# Substitutions in a minibinder against an Acb2/Tad1 hairpin domain-containing protein

Target sequence: MENQHQKITGYRDLDQNEIDVMNAVKEVEKEFAALWRRLGNLPDVDRRWLAVARTHVEEGCSAAARAVARPDSPFDA

Starting binder sequence: SEELDRLIAEYEEAIAEAEQIKRSMLRAIRMARDGGNTEVEQRLRRIFGPARADLDEIIAQLERLIAAARAAQ

The target was an Acb2/Tad1 hairpin domain-containing protein, or possibly one domain of it. Its site comprised two helical stretches, the loop between them (Leu42 to Asp46) and a further loop around Pro71. The first stretch presented Val21, Ala24, Val28, Phe32 and Leu35 beside the charged Glu31 and Arg38. The second presented Trp49, His56 and Val57, followed by the small residues Gly60, Ala63, Ala64 and Ala67. The 73-residue binder laid two helices across this surface.

All structures were predicted, and all changes in binding came from a computational assessment of those interfaces rather than from measurement. Each trial was made from, and compared with, the best design so far, termed the parent.

Trial 1. A14M and R43D were introduced together. In the binder's first helix, Ala14 had only grazed target Leu35, Arg38, Leu39 and Leu42; in its second, Arg43 had rested on target Ala67. With these modifications, predicted affinity held steady, and the parent was kept. Met14 packed against the residues that alanine had grazed, whereas Asp43 scarcely reached Ala67. Binder Leu7, Glu10 and Tyr11 lost contacts with the target's connecting loop, so gains and losses may have cancelled.

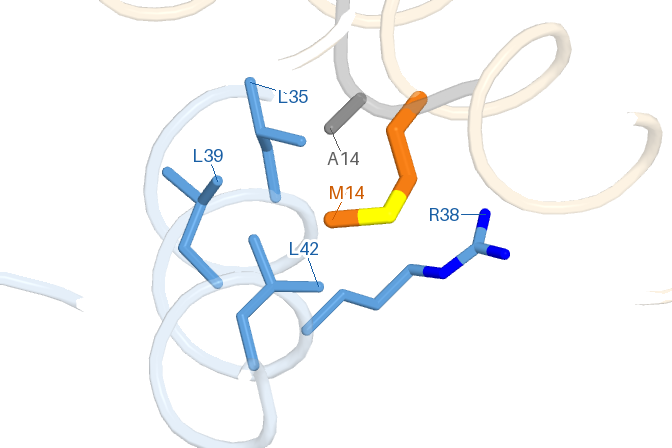
A14M is shown with the old side chain in gray, the new one in orange, and target Leu35, Arg38, Leu39 and Leu42 in blue. Each close-up shows one of several predicted models, with close polar atoms joined by dashes; the discussion ignores those that don't recur across predictions.

Trial 2. D54I replaced a second-helix aspartate that lay against target Trp49, Ala53 and His56 and was hydrogen-bonded to the histidine. On this prediction, binding would be no different, and the substitution was not retained. Isoleucine touched the same residues without the hydrogen bond; its nonpolar surface may have compensated for that loss.

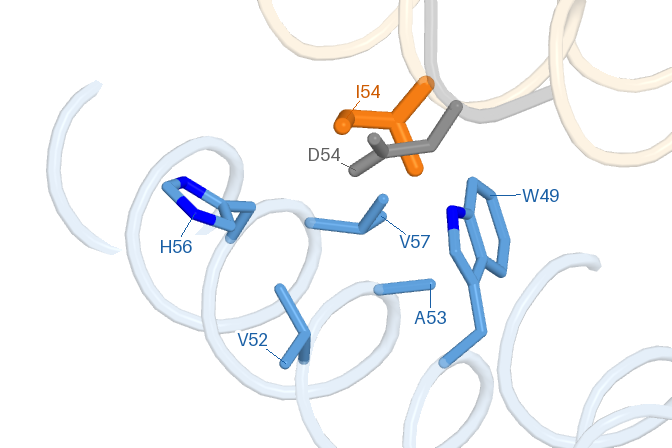
D54I is shown with target Trp49, Ala53, His56 and Val57.

Trial 3. E13Q and A28I altered the first helix, where Glu13 had formed a salt bridge with target Arg38 and Ala28 had touched target Ala24. The pair was expected to improve binding, and this design became the parent. Gln13 packed against Arg38, which gained a salt bridge from binder Glu10, while Ile28 reached target Val25 as well as Ala24. Better coverage of this hydrophobic patch was a plausible cause, although neither substitution was tested alone.

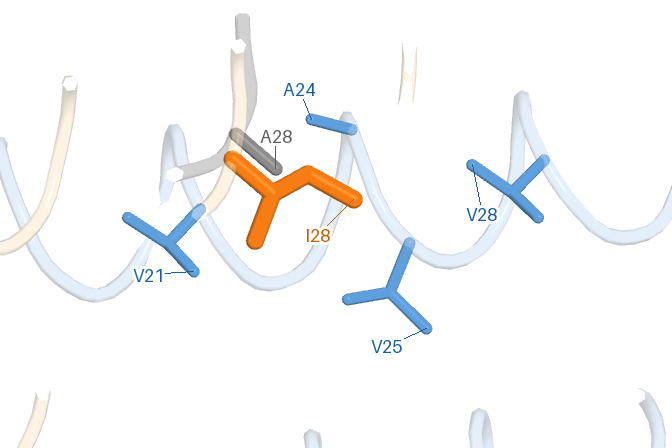
A28I is shown with target Val21, Ala24, Val25 and Val28.

Trial 4. L44F and E57S changed second-helix residues that contacted target Ala64 and Trp49, respectively. Predicted binding with this pair held, and the parent remained. Phe44 added contacts with target Val21 and Ala67, and Ser57 still met Trp49. Either the ring's wider reach brought little benefit, or the smaller serine offset it.

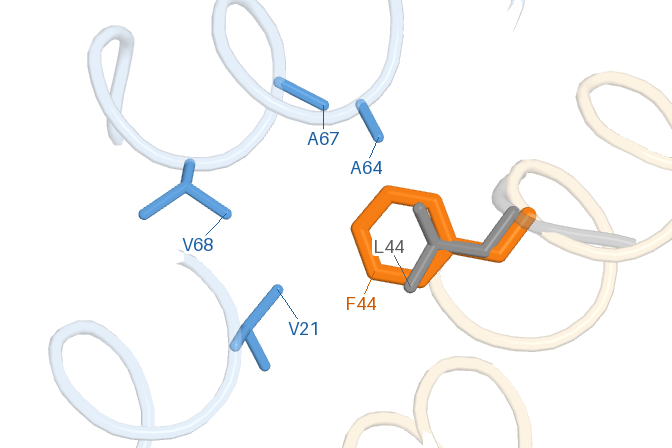
L44F is shown with target Val21, Ala64, Ala67 and Val68.

Trial 5. I28W was combined with R43V. Binder Ile28 had covered target Ala24 and Val25, while Arg43 in this parent lay against target Pro71 and hydrogen-bonded to its backbone. In the model, the mutant looked like a large step backward, and it was discarded. Trp28 met target Asn23, Ala24 and Glu27, and binder Val40, Val43 and Leu44 all contacted target Val21. This suggested a shifted pose, perhaps caused by the bulky indole, the lost hydrogen bond, or both.

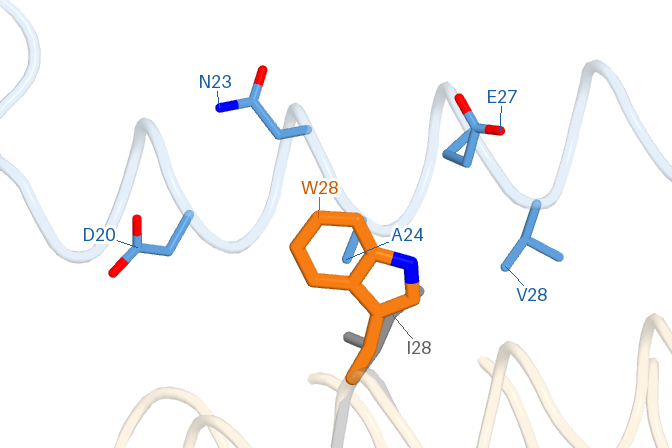
I28W is shown with target Asn23, Ala24 and Glu27, the old binder being laid onto the new pose.

Trial 6. Q13Y and M25W placed aromatic rings at first-helix positions that had touched target Arg38 and Val28, respectively. Through these substitutions the computed affinity fell, and neither was kept. The rings found no new partners, and binder Glu10 and Ala14 lost their interactions with Arg38. The added bulk may have disturbed the seating of the helix, though the effect could not be assigned to either ring.

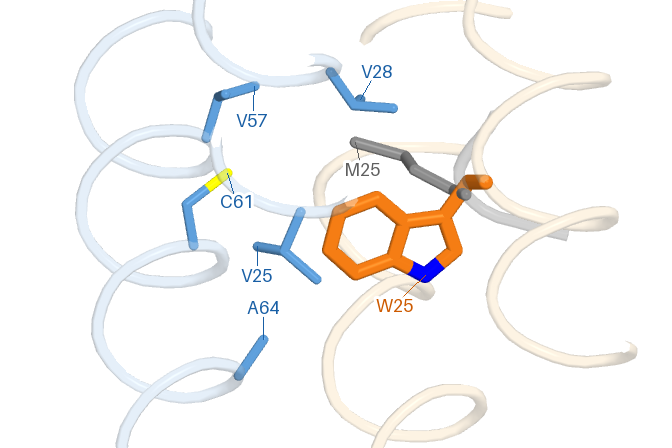
M25W is shown with target Val25, Val28, Val57, Cys61 and Ala64.

Trial 7. N37H changed a residue in the binder's loop that had no persistent contact with the target. On this prediction, it would make binding weaker, so the parent stood. His37 hydrogen-bonded to target Asp15 and lay against Asn17 and Glu18, while the distant binder Gln61 lost its packing with target Val45 and Asp46. Contact at one end may have come at the expense of the other, but the contacts did not clearly explain the decline.

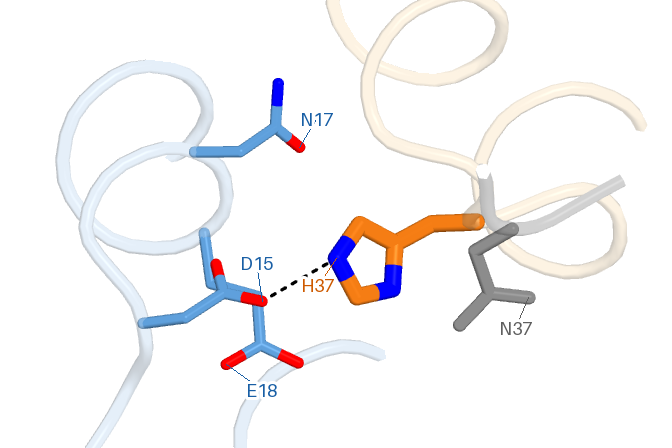
N37H is shown with target Asp15, Asn17 and Glu18.

Trial 8. Q13H and A32N were made in the first helix, where Gln13 touched target Arg38 and Ala32 had no lasting partner. They were expected to leave binding as it was, and were not carried forward. His13 still lay against Arg38, and Asn32 formed no stable contact, consistent with both positions keeping their previous roles.

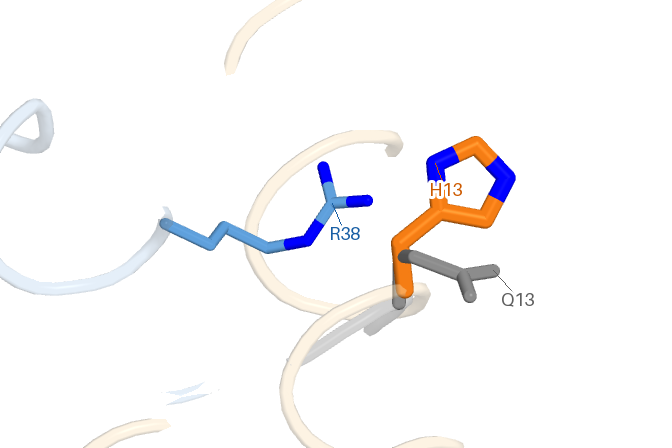
Q13H is shown with target Arg38.

Trial 9. L7F enlarged a residue near the binder's amino terminus that rested on target Pro43. Modelled binding with L7F was essentially unchanged, and leucine was retained. Phenylalanine met the same proline and nothing further, suggesting that this edge of the site offered little extra surface to a ring.

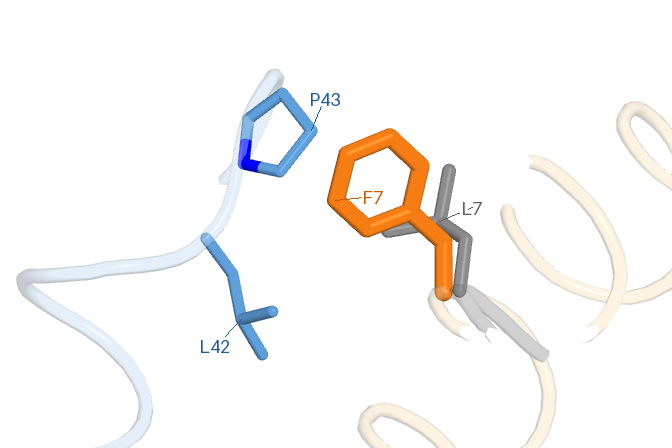
L7F is shown with target Leu42 and Pro43.

Trial 10. D54I was tried in the current parent, where Asp54 touched target Ala53 and His56 and hydrogen-bonded to the latter. The mutant looked like a step backward in predicted binding and was set aside. Ile54 kept both neighbours but not the hydrogen bond. Binder Pro50 also lost contact with His56, as did binder Glu10 and Ala14 with target Arg38. Since losing the same hydrogen bond had been tolerated in trial 2, the cost probably depended on the surrounding interface.

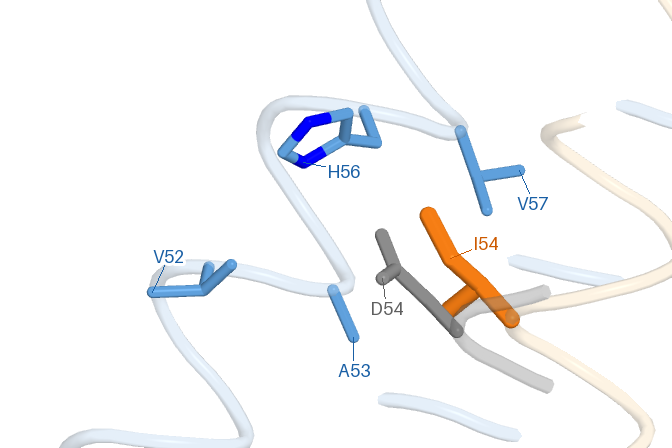
D54I is shown with target Val52, Ala53, His56 and Val57.

Trial 11. E17I replaced a first-helix glutamate that lay against target Leu35 and Arg38 and formed a salt bridge with the arginine. With this modification, predicted affinity fell, and the parent was kept. Ile17 preserved the packing but could not pair with the positive charge. The salt bridge therefore seemed to supply something that nonpolar contact did not replace.

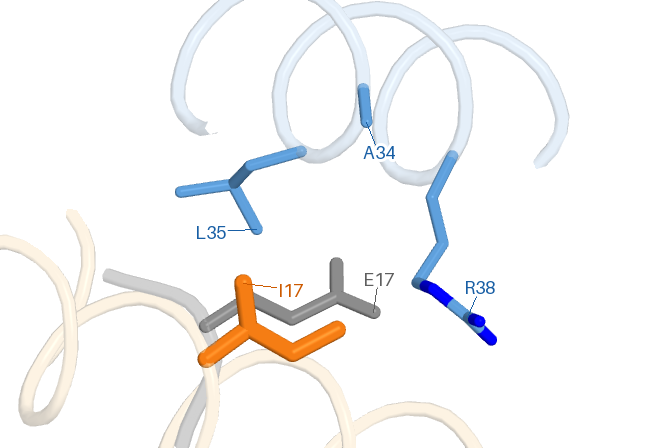
E17I is shown with target Ala34, Leu35 and Arg38.

Trial 12. E17L and M25K replaced the same salt-bridging glutamate and the methionine that rested on target Val28. On this prediction, the pair would make binding much weaker, and it was rejected. Leu17 touched target Ala34 and Leu35 but no longer Arg38, while Lys25 remained against Val28. Losing the ion pair and placing a charge on a hydrophobic surface probably both contributed, although their shares could not be separated.

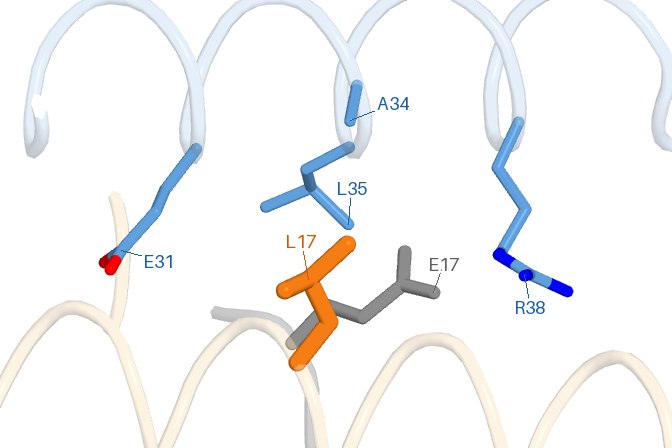
E17L is shown with target Glu31, Ala34, Leu35 and Arg38.

Trial 13. E10D was paired with E57Q. Binder Glu10 had touched target Leu42 and formed a salt bridge with Arg38, and binder Glu57 had lain against target Trp49. The substitutions were expected to leave binding unchanged and were not adopted. Both packing contacts survived, but the shorter Asp10 lost the salt bridge. That bridge appeared dispensable, perhaps because binder Glu17 still paired with the arginine.

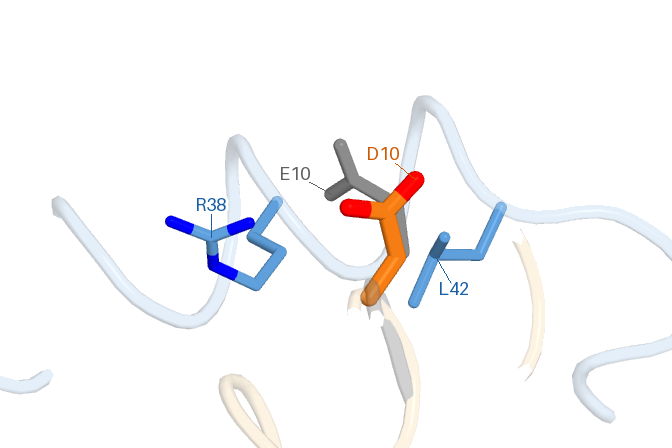
E10D is shown with target Arg38 and Leu42.

Trial 14. A51L enlarged a second-helix alanine that contacted target His56 and Val57. Predicted binding with A51L improved, and this design became the parent. Leucine kept those contacts and extended to target Phe32 and Gly60, spanning both helical stretches. Binder Met25 moved from target Val28 to Phe32, and binder Ile28 picked up Val28. The leucine probably filled hydrophobic space that alanine had left open at the centre of the interface.

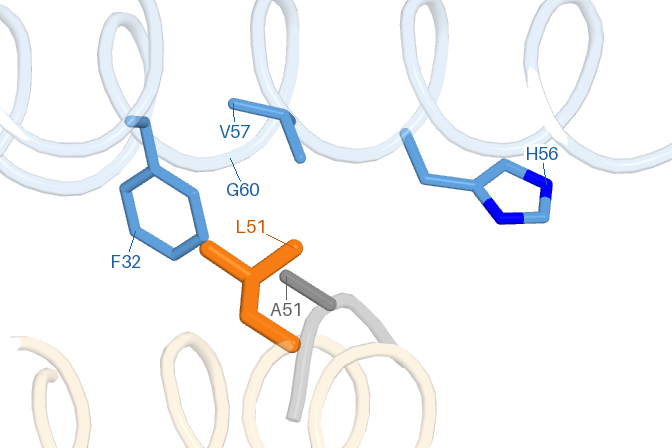
A51L is shown with target Phe32, His56, Val57 and Gly60.

Trial 15. L7F was repeated in the new parent, where Leu7 still rested on target Pro43. In the model, the mutant looked neither better nor worse, and it was not kept. Phe7 met Pro43, and binder Tyr11 now packed there too. As in trial 9, leucine appeared sufficient for this peripheral contact.

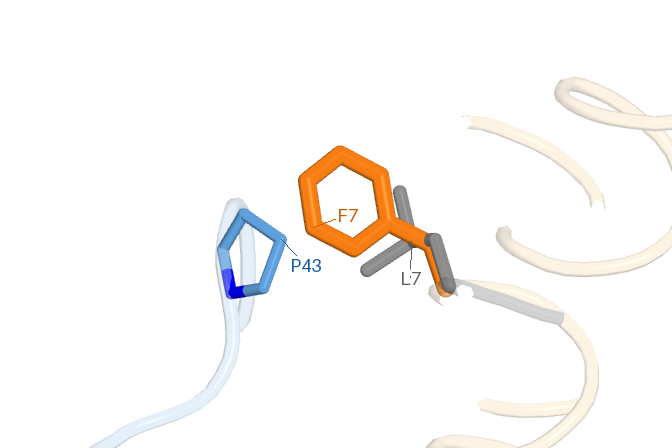
L7F is shown with target Pro43.

Trial 16. Q61M replaced a second-helix glutamine that hydrogen-bonded to the backbone of target Asp46. Computed affinity held steady through this change, and the parent remained. Met61 packed against target Val45 and Asp46, and binder Ile58 gained contact with target Trp36 and Leu50, although binder Leu55 lost Trp36. The hydrogen bond seemed to have been exchanged for packing of similar value.

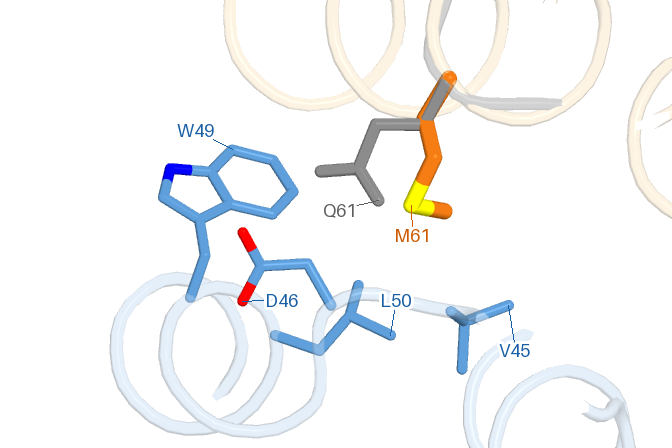
Q61M is shown with target Val45, Asp46, Trp49 and Leu50.

Trial 17. I47L altered the branching of a second-helix residue lying over target Gly60, Ala63 and Ala64. On this prediction, binding would be no different, and isoleucine stayed. Leu47 kept the alanine contacts but lost Gly60, suggesting that this patch of small residues accepted either aliphatic shape.

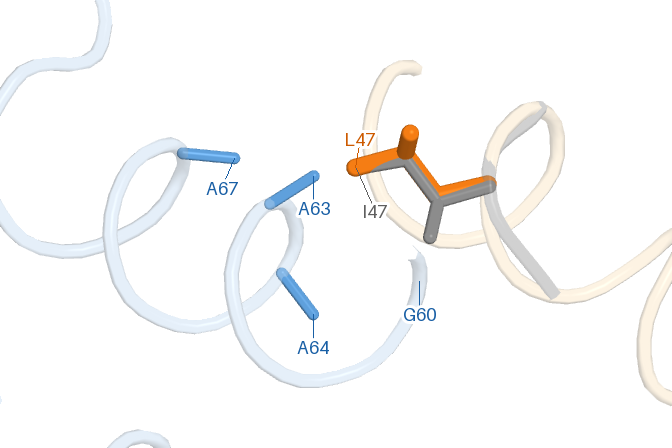
I47L is shown with target Gly60, Ala63, Ala64 and Ala67.

Trial 18. E17D shortened the binder acid that both packed against target Arg38 and formed a salt bridge with it. It was expected to leave binding as it was, and was not carried forward. Asp17 gave up the packing but kept the salt bridge. Together with trial 11, where packing alone had not sufficed, this suggested that charge mattered more here than side-chain length.

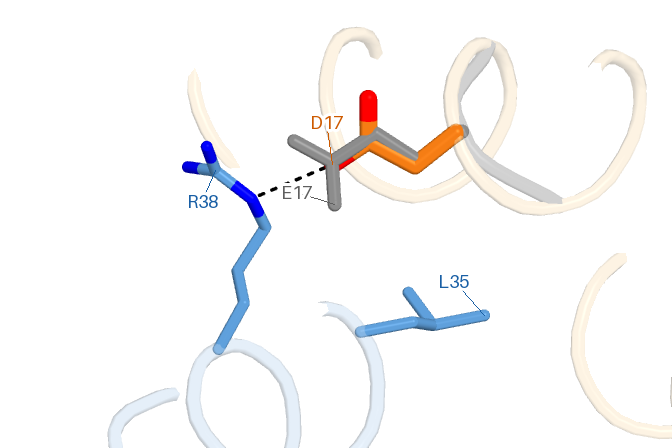
E17D is shown with target Leu35 and Arg38.

Trial 19. D54I was introduced into the parent carrying Leu51, where Asp54 touched target Trp49 and hydrogen-bonded to His56. Predicted binding with D54I held, and the parent was retained. Ile54 lay instead against target Ala53 and Val57. Binder Ile58 gained target Trp36 and Leu50, while binder Leu51 lost His56 and Leu55 lost Trp36. The new packing may have balanced these losses and the missing hydrogen bond.

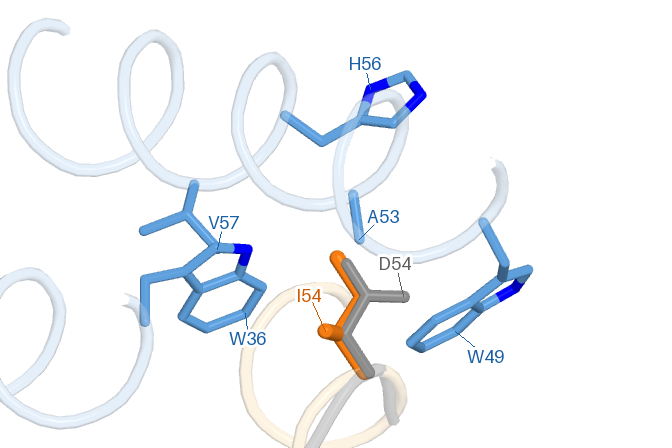
D54I is shown with target Trp36, Trp49, Ala53, His56 and Val57.

The best design overall was that of trial 14, carrying E13Q, A28I and A51L. It was predicted to bind far better than the starting design, and its interface was modelled with confidence.

Final binder sequence: SEELDRLIAEYEQAIAEAEQIKRSMLRIIRMARDGGNTEVEQRLRRIFGPLRADLDEIIAQLERLIAAARAAQ

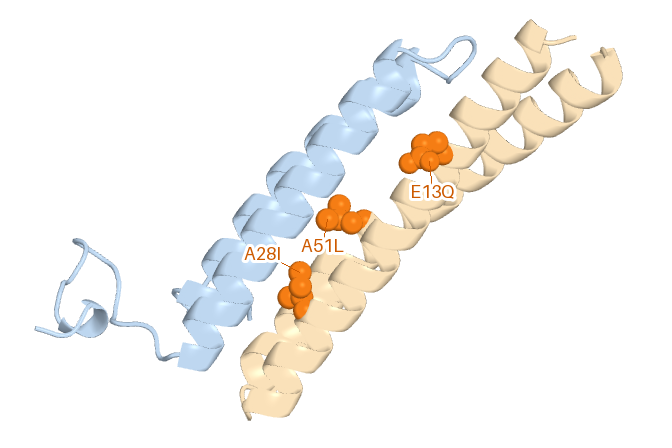
The final complex is shown with the target in pale blue, the binder in pale orange, and the side chains that differ from the start as orange spheres.

For this target, the predictions favoured medium-sized aliphatic side chains over the hydrophobic face of its helices. The clearest case was binder Leu51, which reached target Phe32, His56, Val57 and Gly60. Binder Ile28, over target Ala24, Val25 and Val28, was also favoured, though its benefit was seen only together with Gln13. Binder Ile21, Met25, Met31, Leu44, Ile47, Leu55 and Ile58 supplied much of the remaining nonpolar surface, and leucine served about equally well at position 47.

Among polar contacts, the predictions favoured an acid, either glutamate or aspartate, at binder position 17 opposite target Arg38. Further salt bridges from binder positions 10 and 13 appeared optional. Binder Asp54, hydrogen-bonded to target His56, was never bettered by isoleucine, whereas binder positions 7, 57 and 61 tolerated the alternatives tried without gain.

The predictions disfavoured a nonpolar residue at binder position 17 and histidine at position 37. They also disfavoured designs with tryptophan or lysine at position 25, or tryptophan at position 28, although each of these carried a second substitution. Added contacts at the edges of the site brought no predicted benefit in themselves; the favoured design filled the hydrophobic centre while keeping a charged partner for target Arg38.